Nanobody substitutions against a RelE/ParE family toxin

The starting design is a nanobody that sits across helices and a neighboring strand of its target, a type II toxin-antitoxin system RelE/ParE family toxin from Candidatus Wolfebacteria. All structures here are modeled, so every effect on binding is a prediction, not a measurement.

Target: MYKIVYTKVFERDFKKLDNSIAKRILDKISELAQNPHNIELLKHSPKDLPNLCKLRMGDWRILFWTDFKNKIITLYAVEHRSKIYRNLE

Starting design: QVQLQESGGGLVQAGGSLRLSCAASGNIFDVYFLGWYRQAPGKEREFVAAISKLGTTVYADSVKGRFTISRDNAKNTVYLQMNSLKPEDTAVYYCASDDRSYWGQGTQVTVSS

Numbering runs sequentially along each chain, without an antibody scheme. The binder's CDR1 reaches the target's strand at Lys3 and Tyr6, CDR2 lies against helical residues from Glu11 to Leu26, and CDR3 meets Met1, Tyr6, Asp27 and Ser30. Each design is made from, and compared with, the best one so far, called the parent.

1. If the Y32R+T56N design were made, would it lose grip on the target? Yes, its predicted grip loosens greatly. In the parent, binder Tyr32 in CDR1 and Thr56 in CDR2 both hydrogen-bond to target Glu11, while Tyr32 packs against Tyr6 and Thr56 against Phe14 and Lys15. The new design has no reliable pose. Arginine might seem a natural partner for glutamate, but the pair may sacrifice a close fit; neither substitution can be blamed alone.

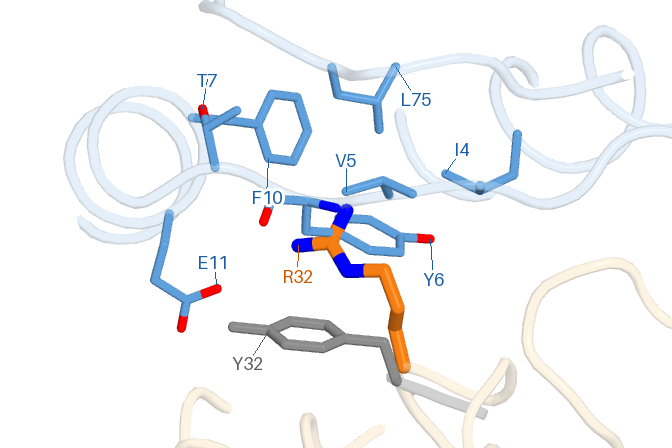
Y32R laid onto the parent's pose near target Tyr6 and Glu11, with the old side chain gray, the new one orange and target residues blue. The close-ups each come from a single predicted structure, whose polar contacts are dashed; only those that persist from model to model count as bonds in the text.

2. Would you keep D98N or drop it? Either way, predicted binding hardly shifts, and the parent stays. In CDR3, Asp98 hydrogen-bonds to target Tyr6, whereas neutral Asn98 packs against target Leu26 and forms hydrogen bonds to its backbone and to Ser30. Binder Phe47 loses its packing with Leu26, and Arg100 with Ser30, so gains and losses may cancel.

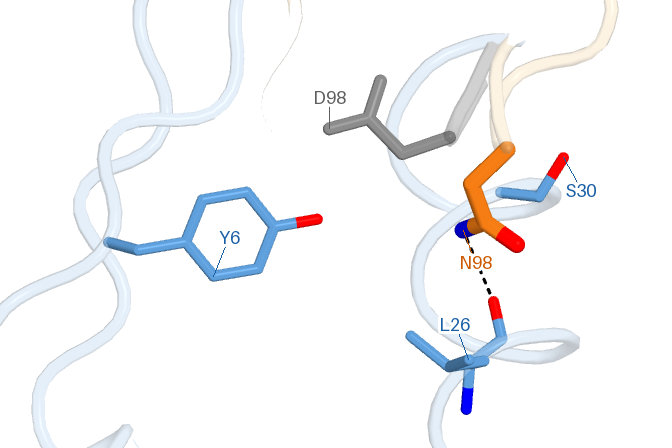
D98N beside target Tyr6, Leu26 and Ser30.

3. Is Y59K a stronger or weaker binder than the parent? Neither; it is predicted to be about on par and is not adopted. Tyr59 in CDR2 makes a backbone hydrogen bond with target Asn19, which Lys59 only grazes. That bond apparently contributes little.

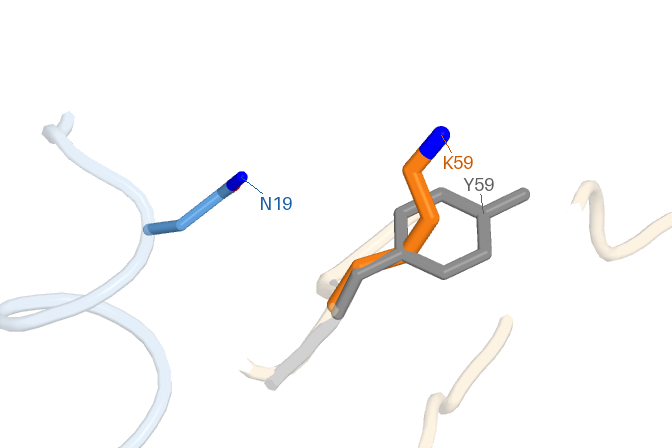
Y59K beside target Asn19.

4. Would T56W loosen the binder's hold? Yes, the modeled hold is far weaker. The small Thr56 offers a hydroxyl to target Glu11 while nestling against Phe14 and Lys15. With tryptophan, no dependable pose emerges, probably because the bulky ring lacks both that hydroxyl and room to fit.

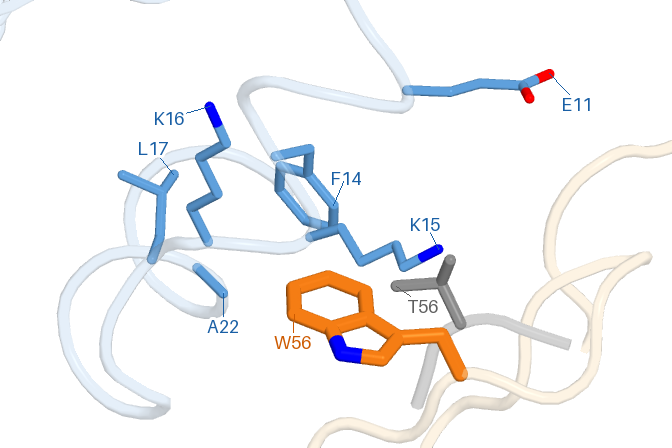
T56W near target Glu11, Phe14 and Lys15.

5. Is V31I+K53T one to keep or drop? Drop it; predicted binding suffers. Neither Val31 in CDR1 nor Lys53 in CDR2 steadily touches the target, yet the design cannot be placed with confidence. The contacts do not explain this, though an effect on loop shape is possible.

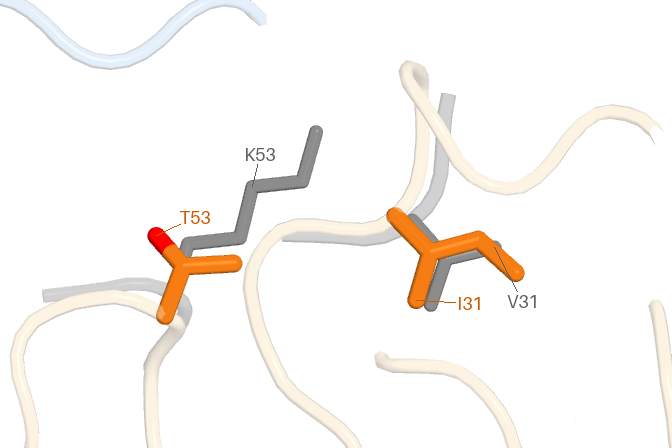
V31I+K53T, with no target residue close enough to be drawn.

6. Does D98M+R100G bind more strongly or more weakly than the parent? More weakly, by prediction. It removes the hydrogen bond from Asp98 to target Tyr6, along with Arg100's salt bridge to target Asp27 and packing against Ser30, and the pose becomes uncertain. Glycine may also make CDR3 floppier, but the two substitutions' effects cannot be separated.

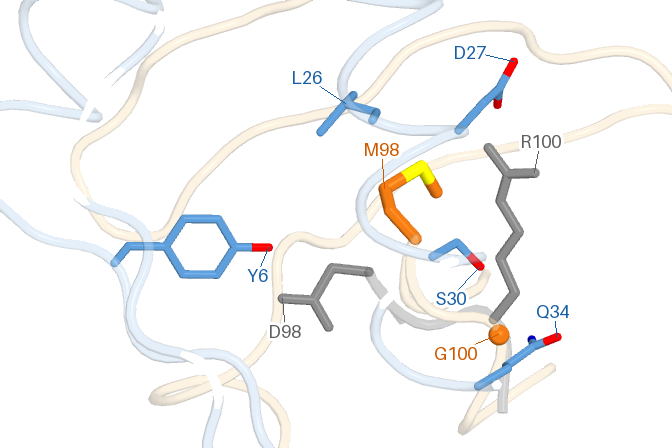
D98M+R100G laid onto the parent's pose near target Tyr6, Asp27 and Ser30.

7. Would the binder lose grip with F33H? Yes, its computed grip falls sharply. Phe33 in CDR1 rests on a hydrophobic patch formed by target Tyr6, Phe14 and Leu26. Histidine yields no convincing pose, and its smaller, more polar ring is probably a poor match for that surface.

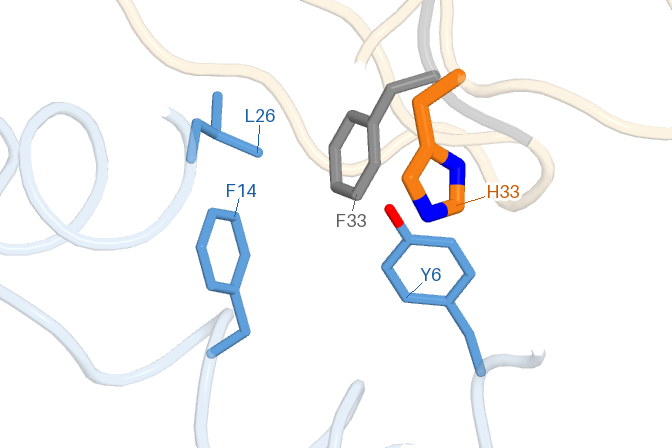
F33H laid onto the parent's pose among target Tyr6, Phe14 and Leu26.

8. Would you keep D99V or drop it? Keep it; predicted binding improves, and this becomes the parent. Asp99 in CDR3 makes a backbone hydrogen bond with target Ser30, whereas Val99 packs against Ile29, Ser30 and Ala33. A nonpolar side chain seems to suit this largely nonpolar stretch of helix, even though binder Arg100 stops packing against Ser30.

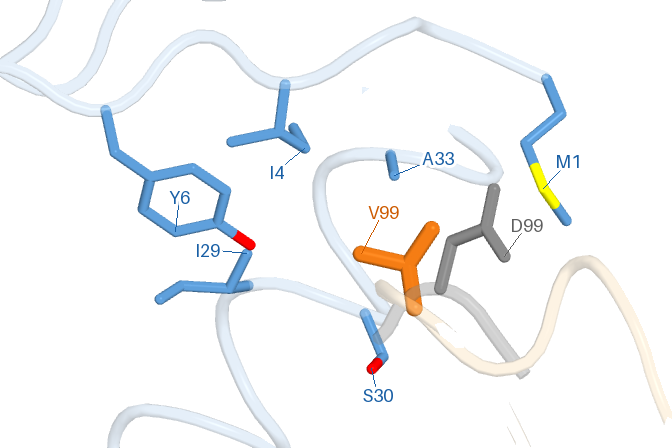
D99V beside target Ile29, Ser30 and Ala33.

9. Is L34M+V99D stronger or weaker than the parent? Weaker in the model, so Val99 stays. Binder position 34 in CDR1 has no steady target contact with either side chain. Asp99 merely brushes target Ser30, Ala33 and Gln34, and binder Asp30 loses its salt bridge to Lys3, although Arg100 regains its packing on Ser30. The missing valine is a plausible cause, but this pair does not isolate it.

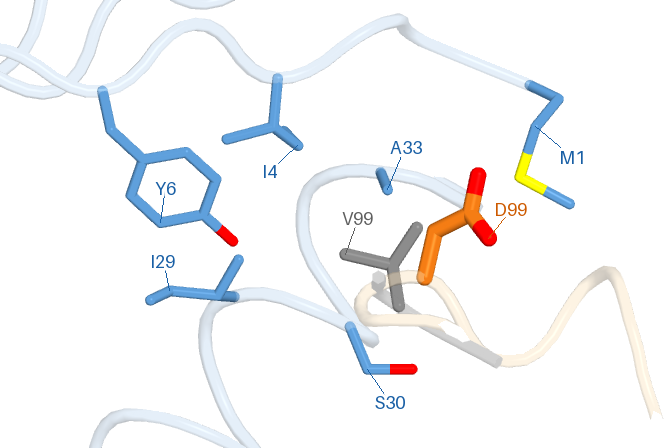
V99D, from L34M+V99D, near target Ile29, Ser30 and Ala33.

10. If I28T+L54Y were made, would it lose grip? No, its grip is expected to tighten, making it the new parent. Position 28 in CDR1 makes no lasting target contact before or after. In CDR2, Tyr54 packs against target Glu11 as Leu54 does, while binder Tyr32 keeps its hydrogen bond to Glu11 but stops packing there. The broader ring may cover Glu11 better, though either substitution could be responsible.

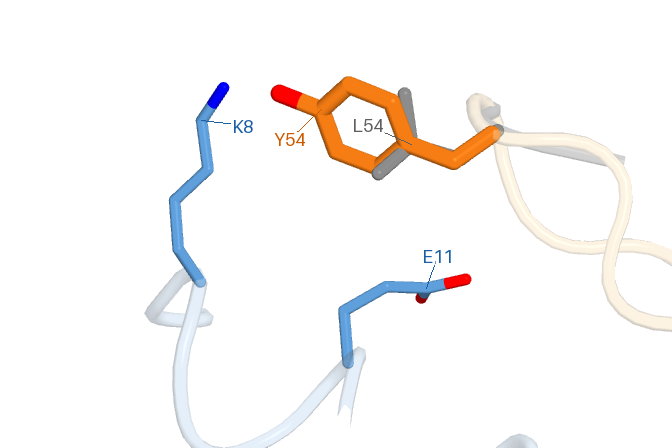
L54Y, from I28T+L54Y, near target Lys8 and Glu11.

11. Would you keep or drop V99D on its own? Drop it; computed binding suffers. Valine's packing against target Ile29, Ser30 and Ala33 gives way to glancing contacts with Met1, Ser30, Ala33 and Gln34. With nothing else changed, this supports the inference that the site prefers a nonpolar group to a carboxylate.

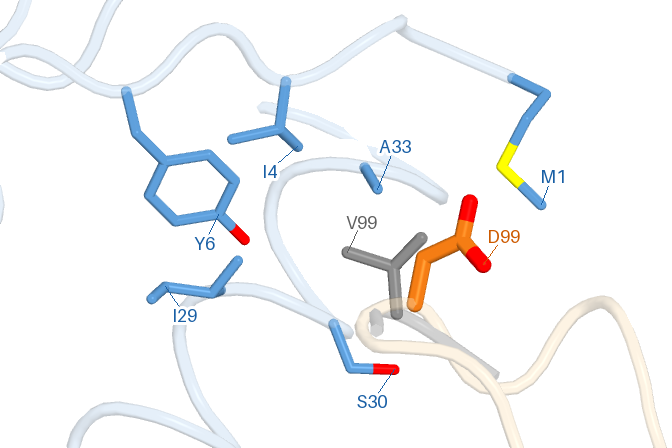
V99D near target Met1, Ile29, Ser30 and Ala33.

12. Is F33W a stronger or weaker binder than the parent? It is predicted to be far weaker. Phe33 here packs among target Tyr6, Phe10, Phe14 and Leu26, while the tryptophan design finds no trustworthy pose. Together with F33H, this suggests a site that selects for size and shape as well as hydrophobicity.

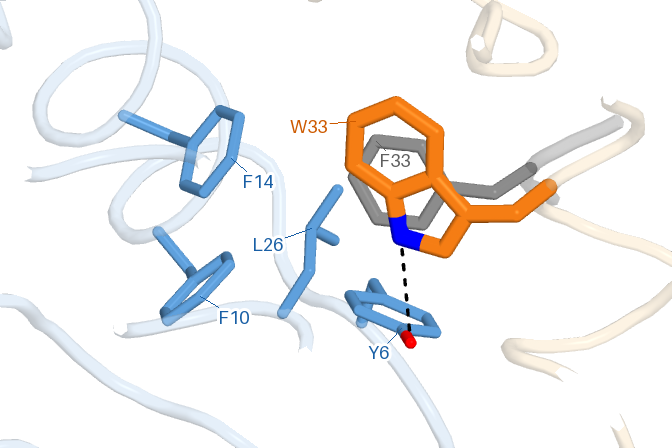
F33W among target Tyr6, Phe10, Phe14 and Leu26.

13. Would Y32F+S52D cost the binder its grip? Yes, the predicted loss is large, and the pose is unresolved. Tyr32 and CDR2's Ser52 each hydrogen-bond to target Glu11. Phenylalanine lacks the hydroxyl, and aspartate would put a negative charge near the glutamate, so lost bonds and repulsion may both contribute.

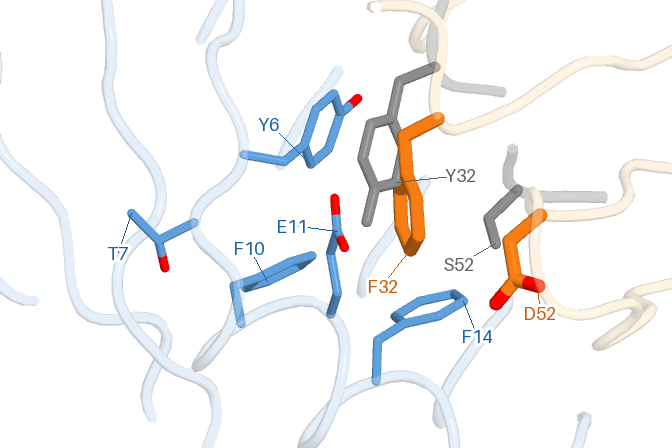
Y32F+S52D near target Tyr6, Glu11 and Phe14.

14. Should Y32F+Y54S be kept or dropped? Dropped; modeled binding declines. Phe32 packs against target Tyr6 and Glu11 but cannot make tyrosine's hydrogen bond, and little Ser54 scarcely reaches Glu11. Binder Ser52 and Thr56 also lose their bonds to Glu11, and Thr56 its packing on Lys15. These contacts seem interdependent, though neither substitution is tested alone.

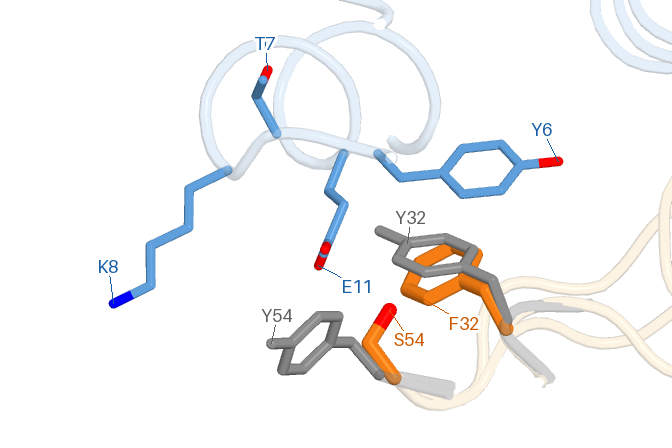
Y32F+Y54S near target Tyr6 and Glu11.

15. Is D30S stronger or weaker than the parent? Neither; predicted binding is about level, and the parent stays. Serine in CDR1 gives up Asp30's salt bridge to target Lys3, while binder Arg100 gains a hydrogen bond to the target's Ser30. The bridge may be worth little, or the new bond may offset its loss.

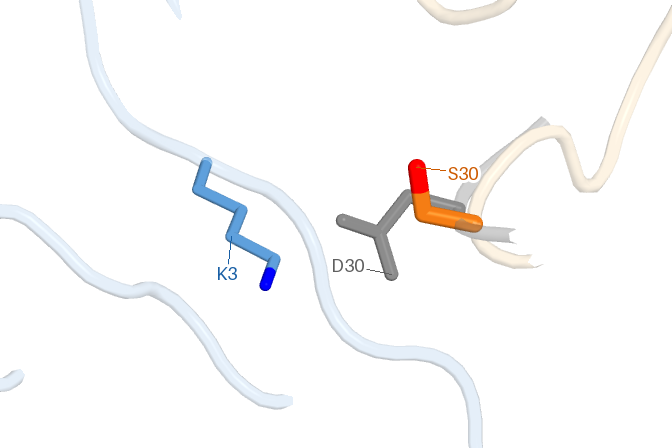
D30S beside target Lys3.

16. If S101Q were made, would it lose grip? No, its predicted grip tightens, and the substitution is kept. In this parent, Ser101 of CDR3 only skims target Met1, whereas Gln101 packs against it. The longer side chain probably bridges a gap that serine leaves open.

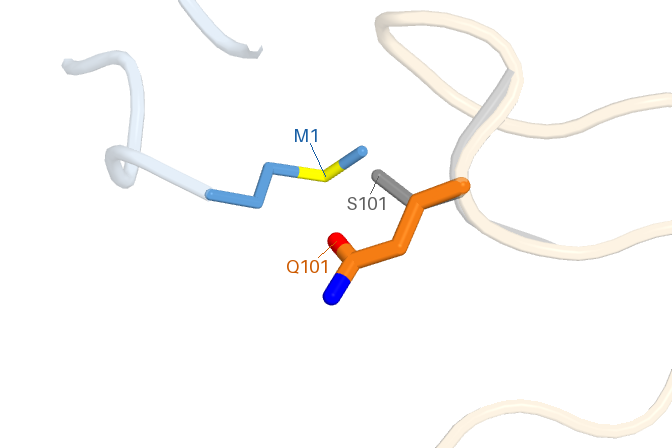
S101Q beside target Met1.

The best design overall carries I28T+L54Y+D99V+S101Q. Its modeled interface is confident, and it is predicted to bind far better than the starting design.

Final design: QVQLQESGGGLVQAGGSLRLSCAASGNTFDVYFLGWYRQAPGKEREFVAAISKYGTTVYADSVKGRFTISRDNAKNTVYLQMNSLKPEDTAVYYCASDVRQYWGQGTQVTVSS

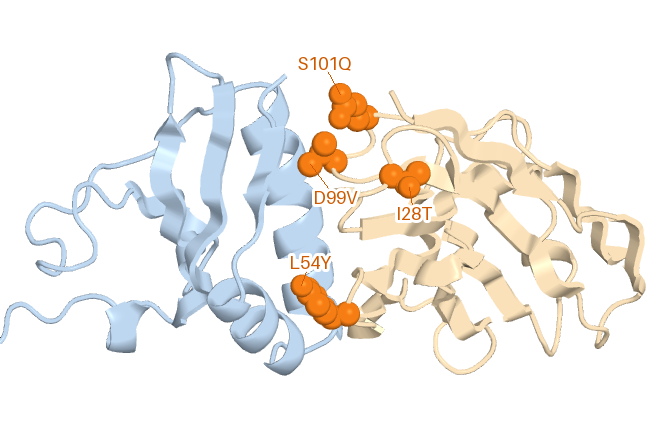
The final complex, with the target pale blue, the binder pale orange and side chains that differ from the start as orange spheres.

For this target, the predictions favor phenylalanine at binder position 33, fitted against target Tyr6, Phe14 and Leu26. Binder Val58 and framework Phe47 extend the packing across Leu26 and Lys23, although neither is varied here. Around target Glu11, the favored arrangement is hydroxyl groups from Tyr32, Ser52 and Thr56, with Tyr54 packed alongside, a residue adopted only together with Thr28.

In CDR3, the models favor nonpolar valine at 99 against target Ile29 and Ala33, and glutamine at 101, long enough to reach Met1. Arg100 keeps its salt bridge to target Asp27, though its separate value is untested. Binder positions 30, 59 and 98 tolerate serine, lysine and asparagine respectively, without gain. The predictions argue against a more polar or larger ring at 33, tryptophan at 56, aspartate at 99, and combinations that strip away the hydrogen bonds to target Glu11.